# Editing a minibinder against a bacterial RNA-binding protein

This site sets oily side chains, which need shelter from water, beside charged groups and exposed backbone, which need polar partners if they are covered. A binder has to accommodate both on one folded surface. The target is an RNA-binding protein from the Bacteroidota/Chlorobiota group, or possibly one domain of it, and the binder is a helical minibinder of 94 residues.

Target sequence: MSASHKPQPIGNVLGALFQDRGYRQKIDESRAVDAWPRVAVAGAVRATESAWMREGVLTVKLRSSAWRHTLHLQREQWRQKINEHLGREVVREIVFR

Starting binder: SKKEIIELLALLLVALKQNGVITDDMEFNLLKKYSGLSDKEVREELKKARKSKGLFKKVIKVLKEEKKIYGKKDKNAKEILEYMISKVEEAEAQ

Co-folded model of the target and the binder:
């Protein structure tokens, strides 16, 4: 029950974890994936089958070819909207498939 | 204590993996790196953490405390901690 009385030592471990550049990048990529359903219009969200980040590229897989086409035409605008939501440049490219 | 820190770290990692924030390999490697445990001990700690349904609130409390400290010095770390808190809260609700 008293195991949580020393949060400062865990803070040092968390700080070291955040300084590992590979893990920080992975967390930012996860935030980008979560941003897609928050910025996209409801129809696009419903059409989304899955989304993932790899090497700065956010890929959104859609079950609707019409939505793929529509979103593809504006992919730079969607990329900018996601990065604006995150407050920094995380997504270098967005791909709708 | 060191044991308590390792238990809290394992709970955090399990919650993050449960919500897809990190991979299985990251879950294992992060615990091993920061705990100093053997491979077998890491697997045992992660298995124990997966069975500890009620303990995510403890992790959330610790993360919120660290956010107050860290967030004053580093805006990016604050945003990442807020994200981690939200994901552990989601894991708790499931």
């Amino acid at each position: 029950m008293s195991a949580s009385h020393k949060p400062q030592p865990i803070g040092n471990v968390l700080g070291a974890l955040f300084q590992d550049r590979g893990y920080r990048q992975k967390i930012d990529e996860s935030r980008a994936v979560d941003a897609w359903p928050r910025v996209a219009v409801a129809g696009a969200v419903r059409a989304t089958e899955s989304a993932w980040m790899r090497e700065g590229v956010l890929t959104v897989k859609l079950r609707s070819s019409a939505w793929r086409h529509t979103l593809h035409l504006q992919r730079e605008q969607w990329r900018q909207k996601i990065n604006e939501h995150l407050g920094r440049e995380v997504v270098r490219e967005i791909v709708f498939r | 204590s060191k044991k308590e820190i390792i238990e809290l770290l394992a709970l955090l990692l399990v919650a993050l993996k449960q919500n897809g924030v990190i991979t299985d390999d990251m879950e294992f490697n992060l615990l091993k790196k920061y705990s100093g445990l053997s491979d077998k001990e890491v697997r045992e700690e992660l298995k124990k953490a997966r069975k500890s349904k009620g303990l995510f609130k403890k992790v959330i409390k610790v993360l919120k405390e660290e956010k107050k400290i860290y967030g004053k010095k580093d805006k990016n770390a604050k945003e990442i901690l807020e994200y981690m808190i939200s994901k552990v809260e989601e894991a708790e609700a499931q």

All structures here are computed, and their effects on binding are predictions that no experiment has tested.

## E66D

What happens when the binder's Glu66, in helix 4, is shortened to aspartate?

The result is a predicted loss. Glu66 lies against the target's Ile10, Gly11 and Leu14, whereas the variant cannot be placed reliably. Since the charge is unchanged, glutamate's extra reach probably matters.

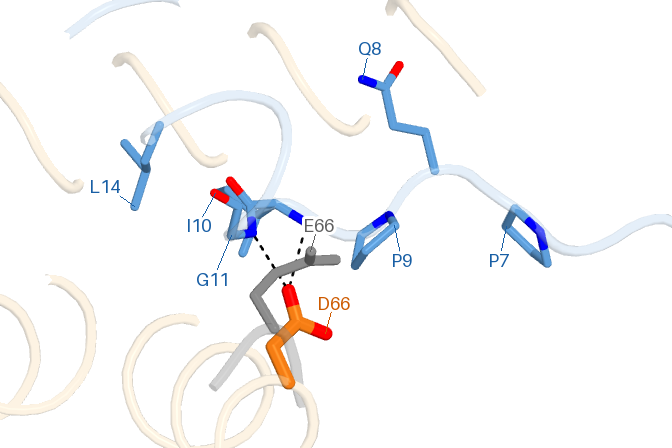
E66D is shown near target Ile10, Gly11 and Leu14, with the old side chain gray, the new one orange and target residues blue. In every panel, a dashed line is a polar contact in that particular model; only those that persist from model to model count as bonds in the text.

## K58H/L63H/N76L

How does the binder fare with two histidines in helix 4 and a leucine in helix 5?

It takes a large predicted loss, with no dependable binding geometry. Beforehand, Leu63 meets target Leu14, Asn76 grazes target Arg24 and Arg88, and Lys58 has no steady partner. Replacing the oily Leu63 is a plausible cause, though this round does not isolate it.

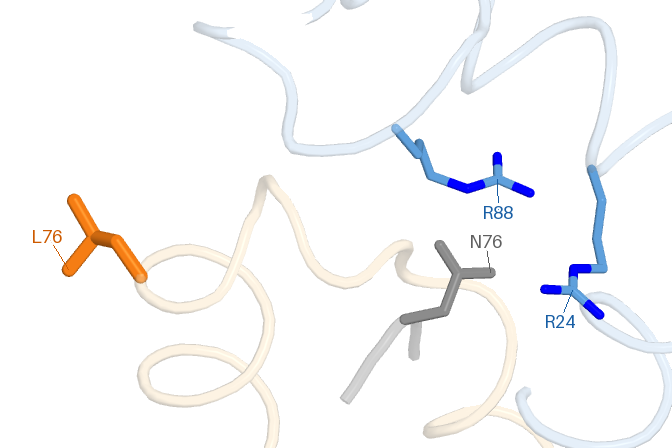
N76L is overlaid on the earlier pose beside target Arg24 and Arg88.

## L63M/L81V/Y83D

What comes of methionine in helix 4, joined by valine and aspartate in helix 5?

A large predicted loss follows, and the new contacts are uncertain. Originally, Leu63 and Leu81 cover target Leu14 and Phe18, respectively, while Tyr83 hydrogen-bonds to target Ser30 and Asp34. Aspartate could repel Asp34, but any of the three edits may contribute.

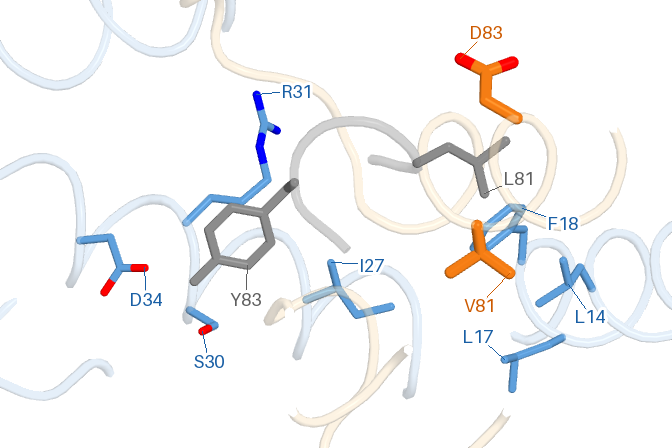
Y83D and L81V are overlaid on the earlier pose near target Phe18, Ser30 and Asp34.

## L63T/E66D/I69F

How do threonine, aspartate and phenylalanine work together in helix 4?

They bring a predicted loss and leave the binder's placement unresolved. Leu63 and Glu66 both touch target Leu14 before editing, while Ile69 makes no consistent contact. E66D already costs something alone, so the roles of its companions are unclear.

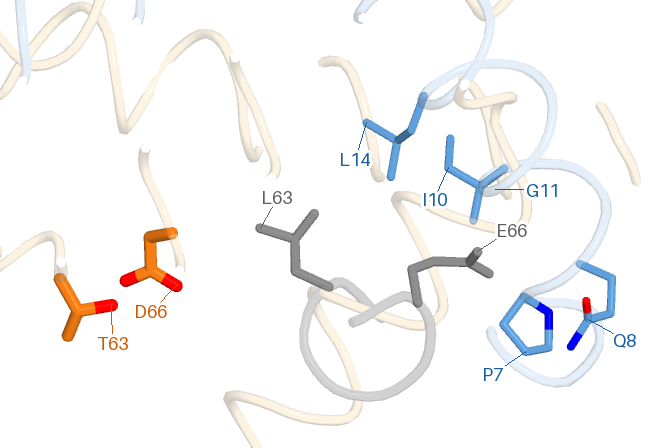
E66D and L63T are overlaid on the earlier pose by target Ile10, Gly11 and Leu14.

## L63E

What if only the binder's Leu63 changes, becoming glutamate?

The predicted loss is large. Leucine's contact with target Leu14 gives way to a complex too uncertain to interpret. Burying a charge is costly, and this result suggests that this spot on helix 4 needs a well-fitting nonpolar side chain. The starting binder remains the best design so far.

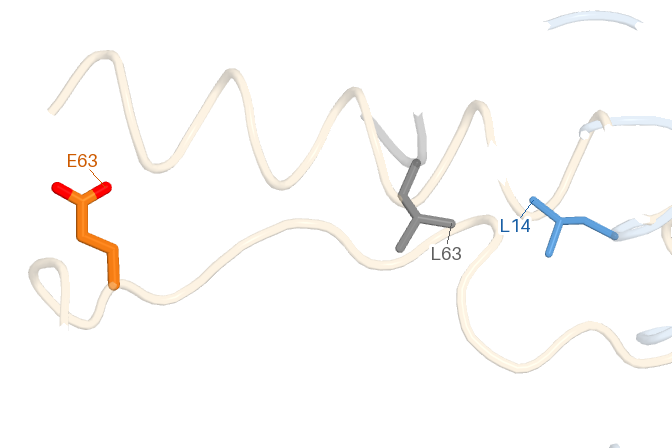
L63E is overlaid on the earlier pose next to target Leu14.

## L9A

What does trimming the binder's Leu9, in helix 1, to alanine do?

It gives a predicted gain and becomes the best design so far. Either side chain only brushes target Ile10 and Val13. Nearby, binder Leu12 now meets target Ile10 and Leu14, and binder Leu13 meets target Val13. The smaller residue may let the helix settle differently, outweighing lost contacts such as the salt bridge from binder Lys33 to target Asp20.

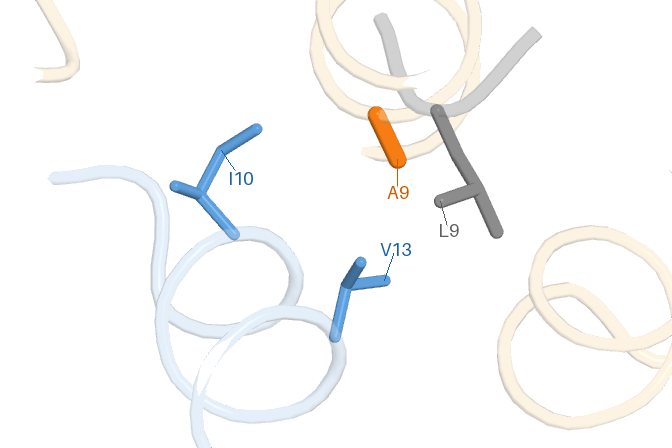
L9A is shown with target Ile10 and Val13.

## V62M

How does the Ala9 design respond to methionine in place of Val62 in helix 4?

This round ends in a predicted loss. Both residues contact target Ile10, but the binder shifts, gaining a salt bridge to target Arg24 while its Ile5 and Leu13 leave target Pro9 and Val13. In this setting, the longer side chain may disturb the seating of helix 1.

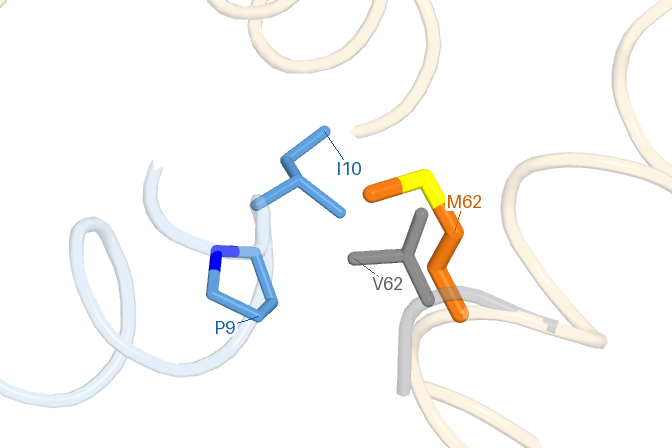
V62M is shown with target Pro9 and Ile10.

## V21Q/L63V/E79Y

What follows from glutamine in a binder loop, valine in helix 4 and tyrosine in helix 5?

Together they cause a large predicted loss, and no trustworthy arrangement emerges. Before the edits, Val21 touches target Ile27, Leu63 touches target Leu14, and Glu79 pairs with target Arg31. Two nonpolar contacts and a salt bridge are at stake at once, so no single edit can be blamed.

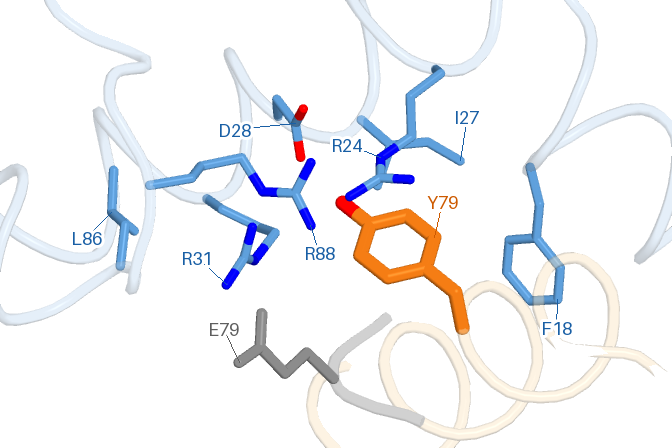
E79Y is overlaid on the earlier pose near target Arg24, Arg31 and Arg88.

## A9K

What is the effect of lysine at binder position 9?

Relative to alanine, it is a predicted loss. Lysine rests against target Ile10 and Val13, which alanine hardly reaches, and hydrogen-bonds to target Asn12. Elsewhere, binder residues 21 and 22 gain contacts with target Tyr23, while contacts with target Lys26, Ile27 and Ser30 are lost. That rearrangement may offset the local additions.

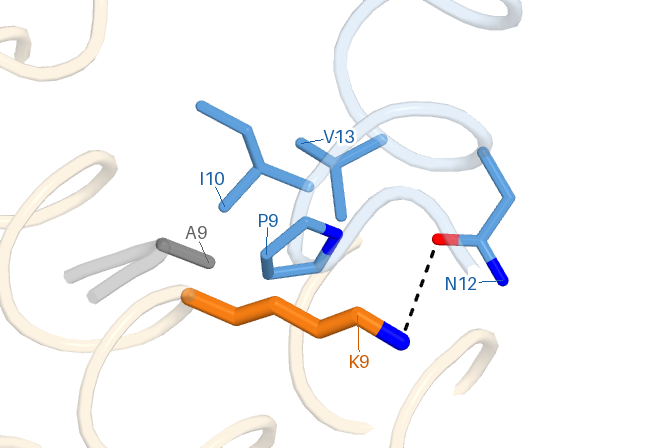
A9K is shown with target Ile10, Asn12 and Val13.

## N29L/Y83H/K87N

Where does leucine in helix 2, with histidine and asparagine in helix 5, leave the binder?

It suffers a large predicted loss, and its position becomes uncertain. Asn29 only skims target Tyr23, but Tyr83 and Lys87 hold target Asp34 through a hydrogen bond and a salt bridge. Their shorter replacements may fail to reach it, although the edits are not separated here.

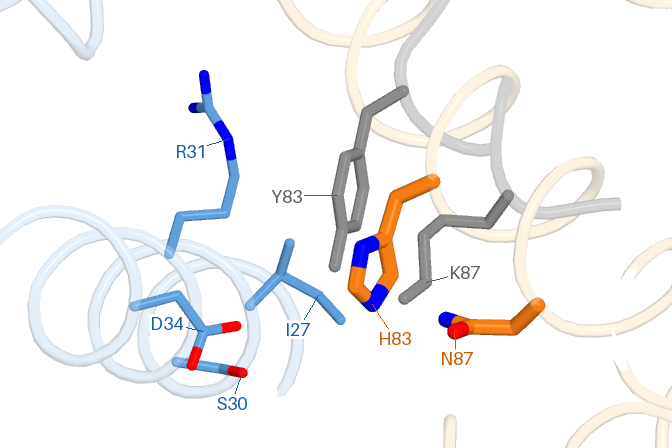
Y83H and K87N are shown with target Ser30, Arg31 and Asp34.

## Y83E

What happens when the binder's Tyr83 alone becomes glutamate?

That is enough for a large predicted loss. Tyrosine lies along target Ser30, Arg31 and Asp34 and hydrogen-bonds to Asp34; the variant finds no reliable fit. Glutamate probably hurts both by removing the broad ring and by bringing like charges together.

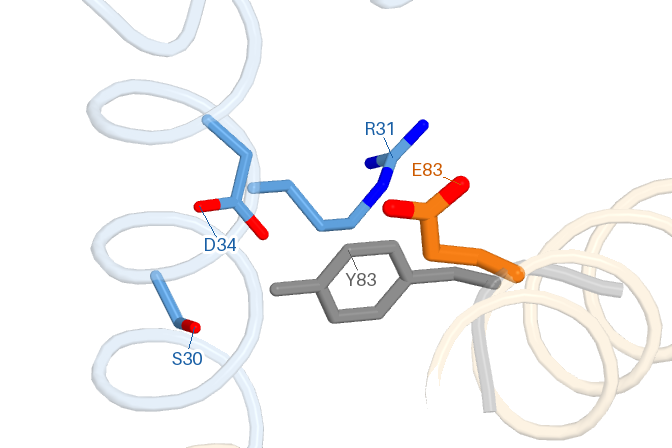
Y83E is overlaid on the earlier pose beside target Ser30, Arg31 and Asp34.

## L8A

How does alanine compare with the binder's Leu8 in helix 1?

The swap produces a large predicted loss, so the Ala9 design stays. Leu8 rests on target Ile10, while alanine's contacts cannot be assigned with confidence. A methyl group may be too small to support this corner, either at the interface or within the binder.

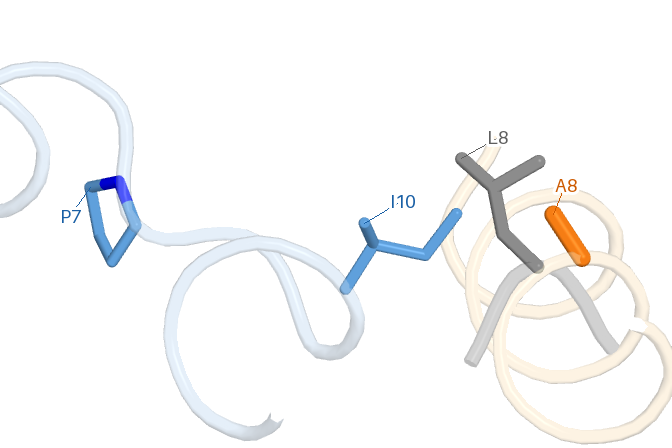
L8A is shown with target Pro7 and Ile10.

## A9L/V21L/Y70Q

What if leucine returns to position 9, another enters the loop at 21, and glutamine replaces Tyr70 in helix 4?

The combination earns a large predicted gain and becomes the best design so far. Leu9 now sits against target Ile10 and Val13. Leu21 trades valine's contact with target Ile27 for a hydrogen bond from its own backbone to target Tyr23. Gln70 gives up tyrosine's contact with target Phe18 and bonds to the backbone of target Gly11, while binder Met84 picks up Phe18 and Tyr23.

No edit can claim the gain alone. Since alanine earlier outperforms leucine at position 9, the preference there seems to depend on the surrounding design.

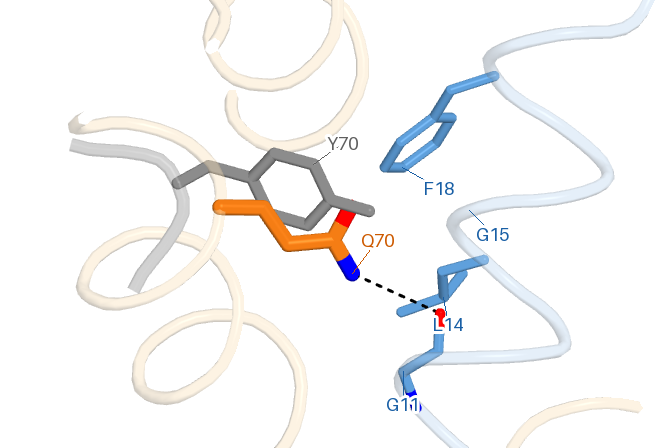
Y70Q is shown with target Gly11, Leu14, Gly15 and Phe18.

## L8R/V62M/L81M

What do arginine in helix 1 and methionines in helices 4 and 5 do to this design?

They yield a predicted gain, and all three are carried forward. Arg8 has less contact with target Ile10 than leucine does, while Met62 and Met81 keep their predecessors' partners, target Ile10 and Phe18. Binder Ile5 and Leu63 gain contacts with target Gln8 and Leu14. Flexible methionines may improve the fit, but V62M alone is a predicted loss in an earlier background, and its contribution here is unknown.

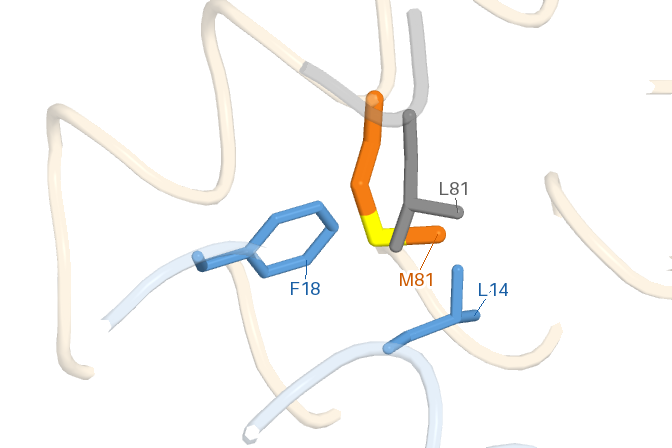
L81M is shown with target Leu14 and Phe18.

## R8M/L21V/L37Y

How does methionine at binder position 8 combine with valine and tyrosine in the loops?

The outcome is a large predicted loss. Met8, like arginine, only grazes target Ile10, and position 37 still lacks a steady partner. Val21 regains target Ile27 but loses the backbone bond to target Tyr23. The binder also shifts, and the loss of helix 1 contacts with target Pro7 and Gln8 may account for some of the cost.

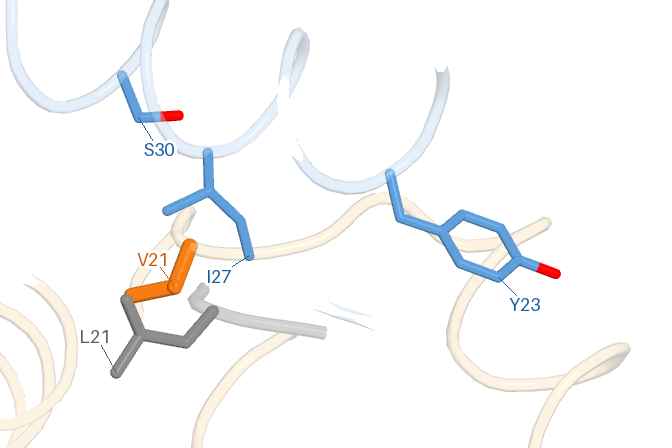
L21V is shown with target Tyr23, Ile27 and Ser30.

## K87H

What does histidine do in place of the binder's Lys87 in helix 5?

It brings a predicted loss, and lysine stays. The salt bridge with target Asp34 dwindles to a marginal contact, probably because histidine is shorter and mostly uncharged at neutral pH.

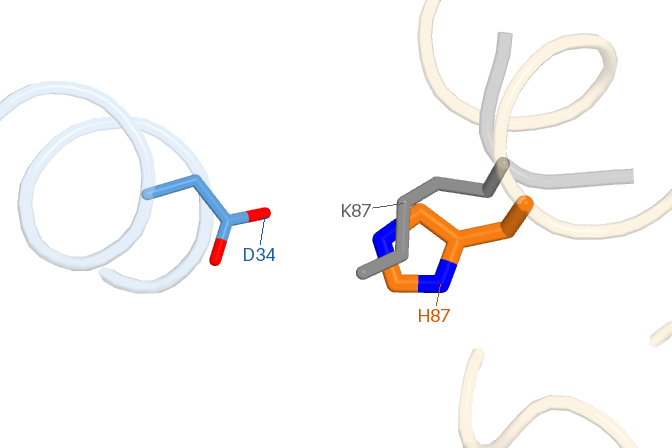
K87H is shown with target Asp34.

## K2R

How does arginine compare with the binder's Lys2 in helix 1?

The prediction is essentially unchanged, and the edit is not kept. Both long, positively charged side chains lie against target Pro7, apparently doing the same job.

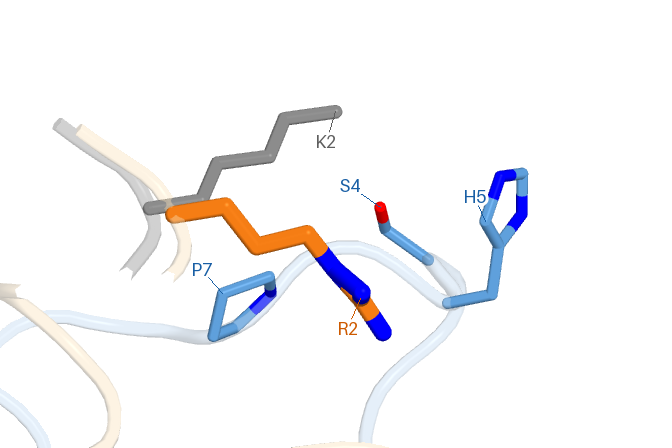
K2R is shown with target Ser4, His5 and Pro7.

## The design with L8R/V21L/V62M/Y70Q/L81M

Which design ranks highest overall?

It is the one from the L8R/V62M/L81M round, with a confidently modeled interface and a large predicted gain over the start.

Final binder: SKKEIIERLALLLVALKQNGLITDDMEFNLLKKYSGLSDKEVREELKKARKSKGLFKKVIKMLKEEKKIQGKKDKNAKEIMEYMISKVEEAEAQ

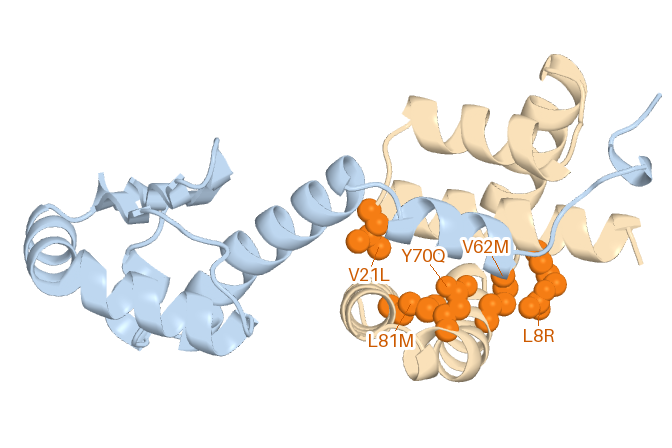
The final complex shows the target in pale blue, the binder in pale orange and side chains that differ from the start as orange spheres.

What does this target want from a binder?

The predictions favor nonpolar cover for the target's Ile10, Val13, Leu14 and Phe18. The binder supplies it through Leu9 and Leu12 in helix 1, Met62 and Leu63 in helix 4, and Ala77, Ile80, Met81 and Met84 in helix 5. Binder Lys2, Ile5, Ile6 and Tyr34 extend the interface along the target's loop at Pro7 and Gln8.

Around this center, the favored design has polar groups with enough reach. Binder Tyr83 offers a ring and hydrogen bonds to target Ser30 and Asp34, while binder Lys87 and Glu79 form salt bridges with target Asp34 and Arg88. Binder Gln70 and the backbone of Leu21 add hydrogen bonds, though their separate value is untested.

The predictions argue against acidic residues at binder positions 63 and 83, aspartate at 66, histidine at 87, alanine at 8 and lysine at 9. The choice among nonpolar side chains at 9 and 62 is best judged together with the rest of the design, since extra contact at one residue need not mean a predicted gain overall.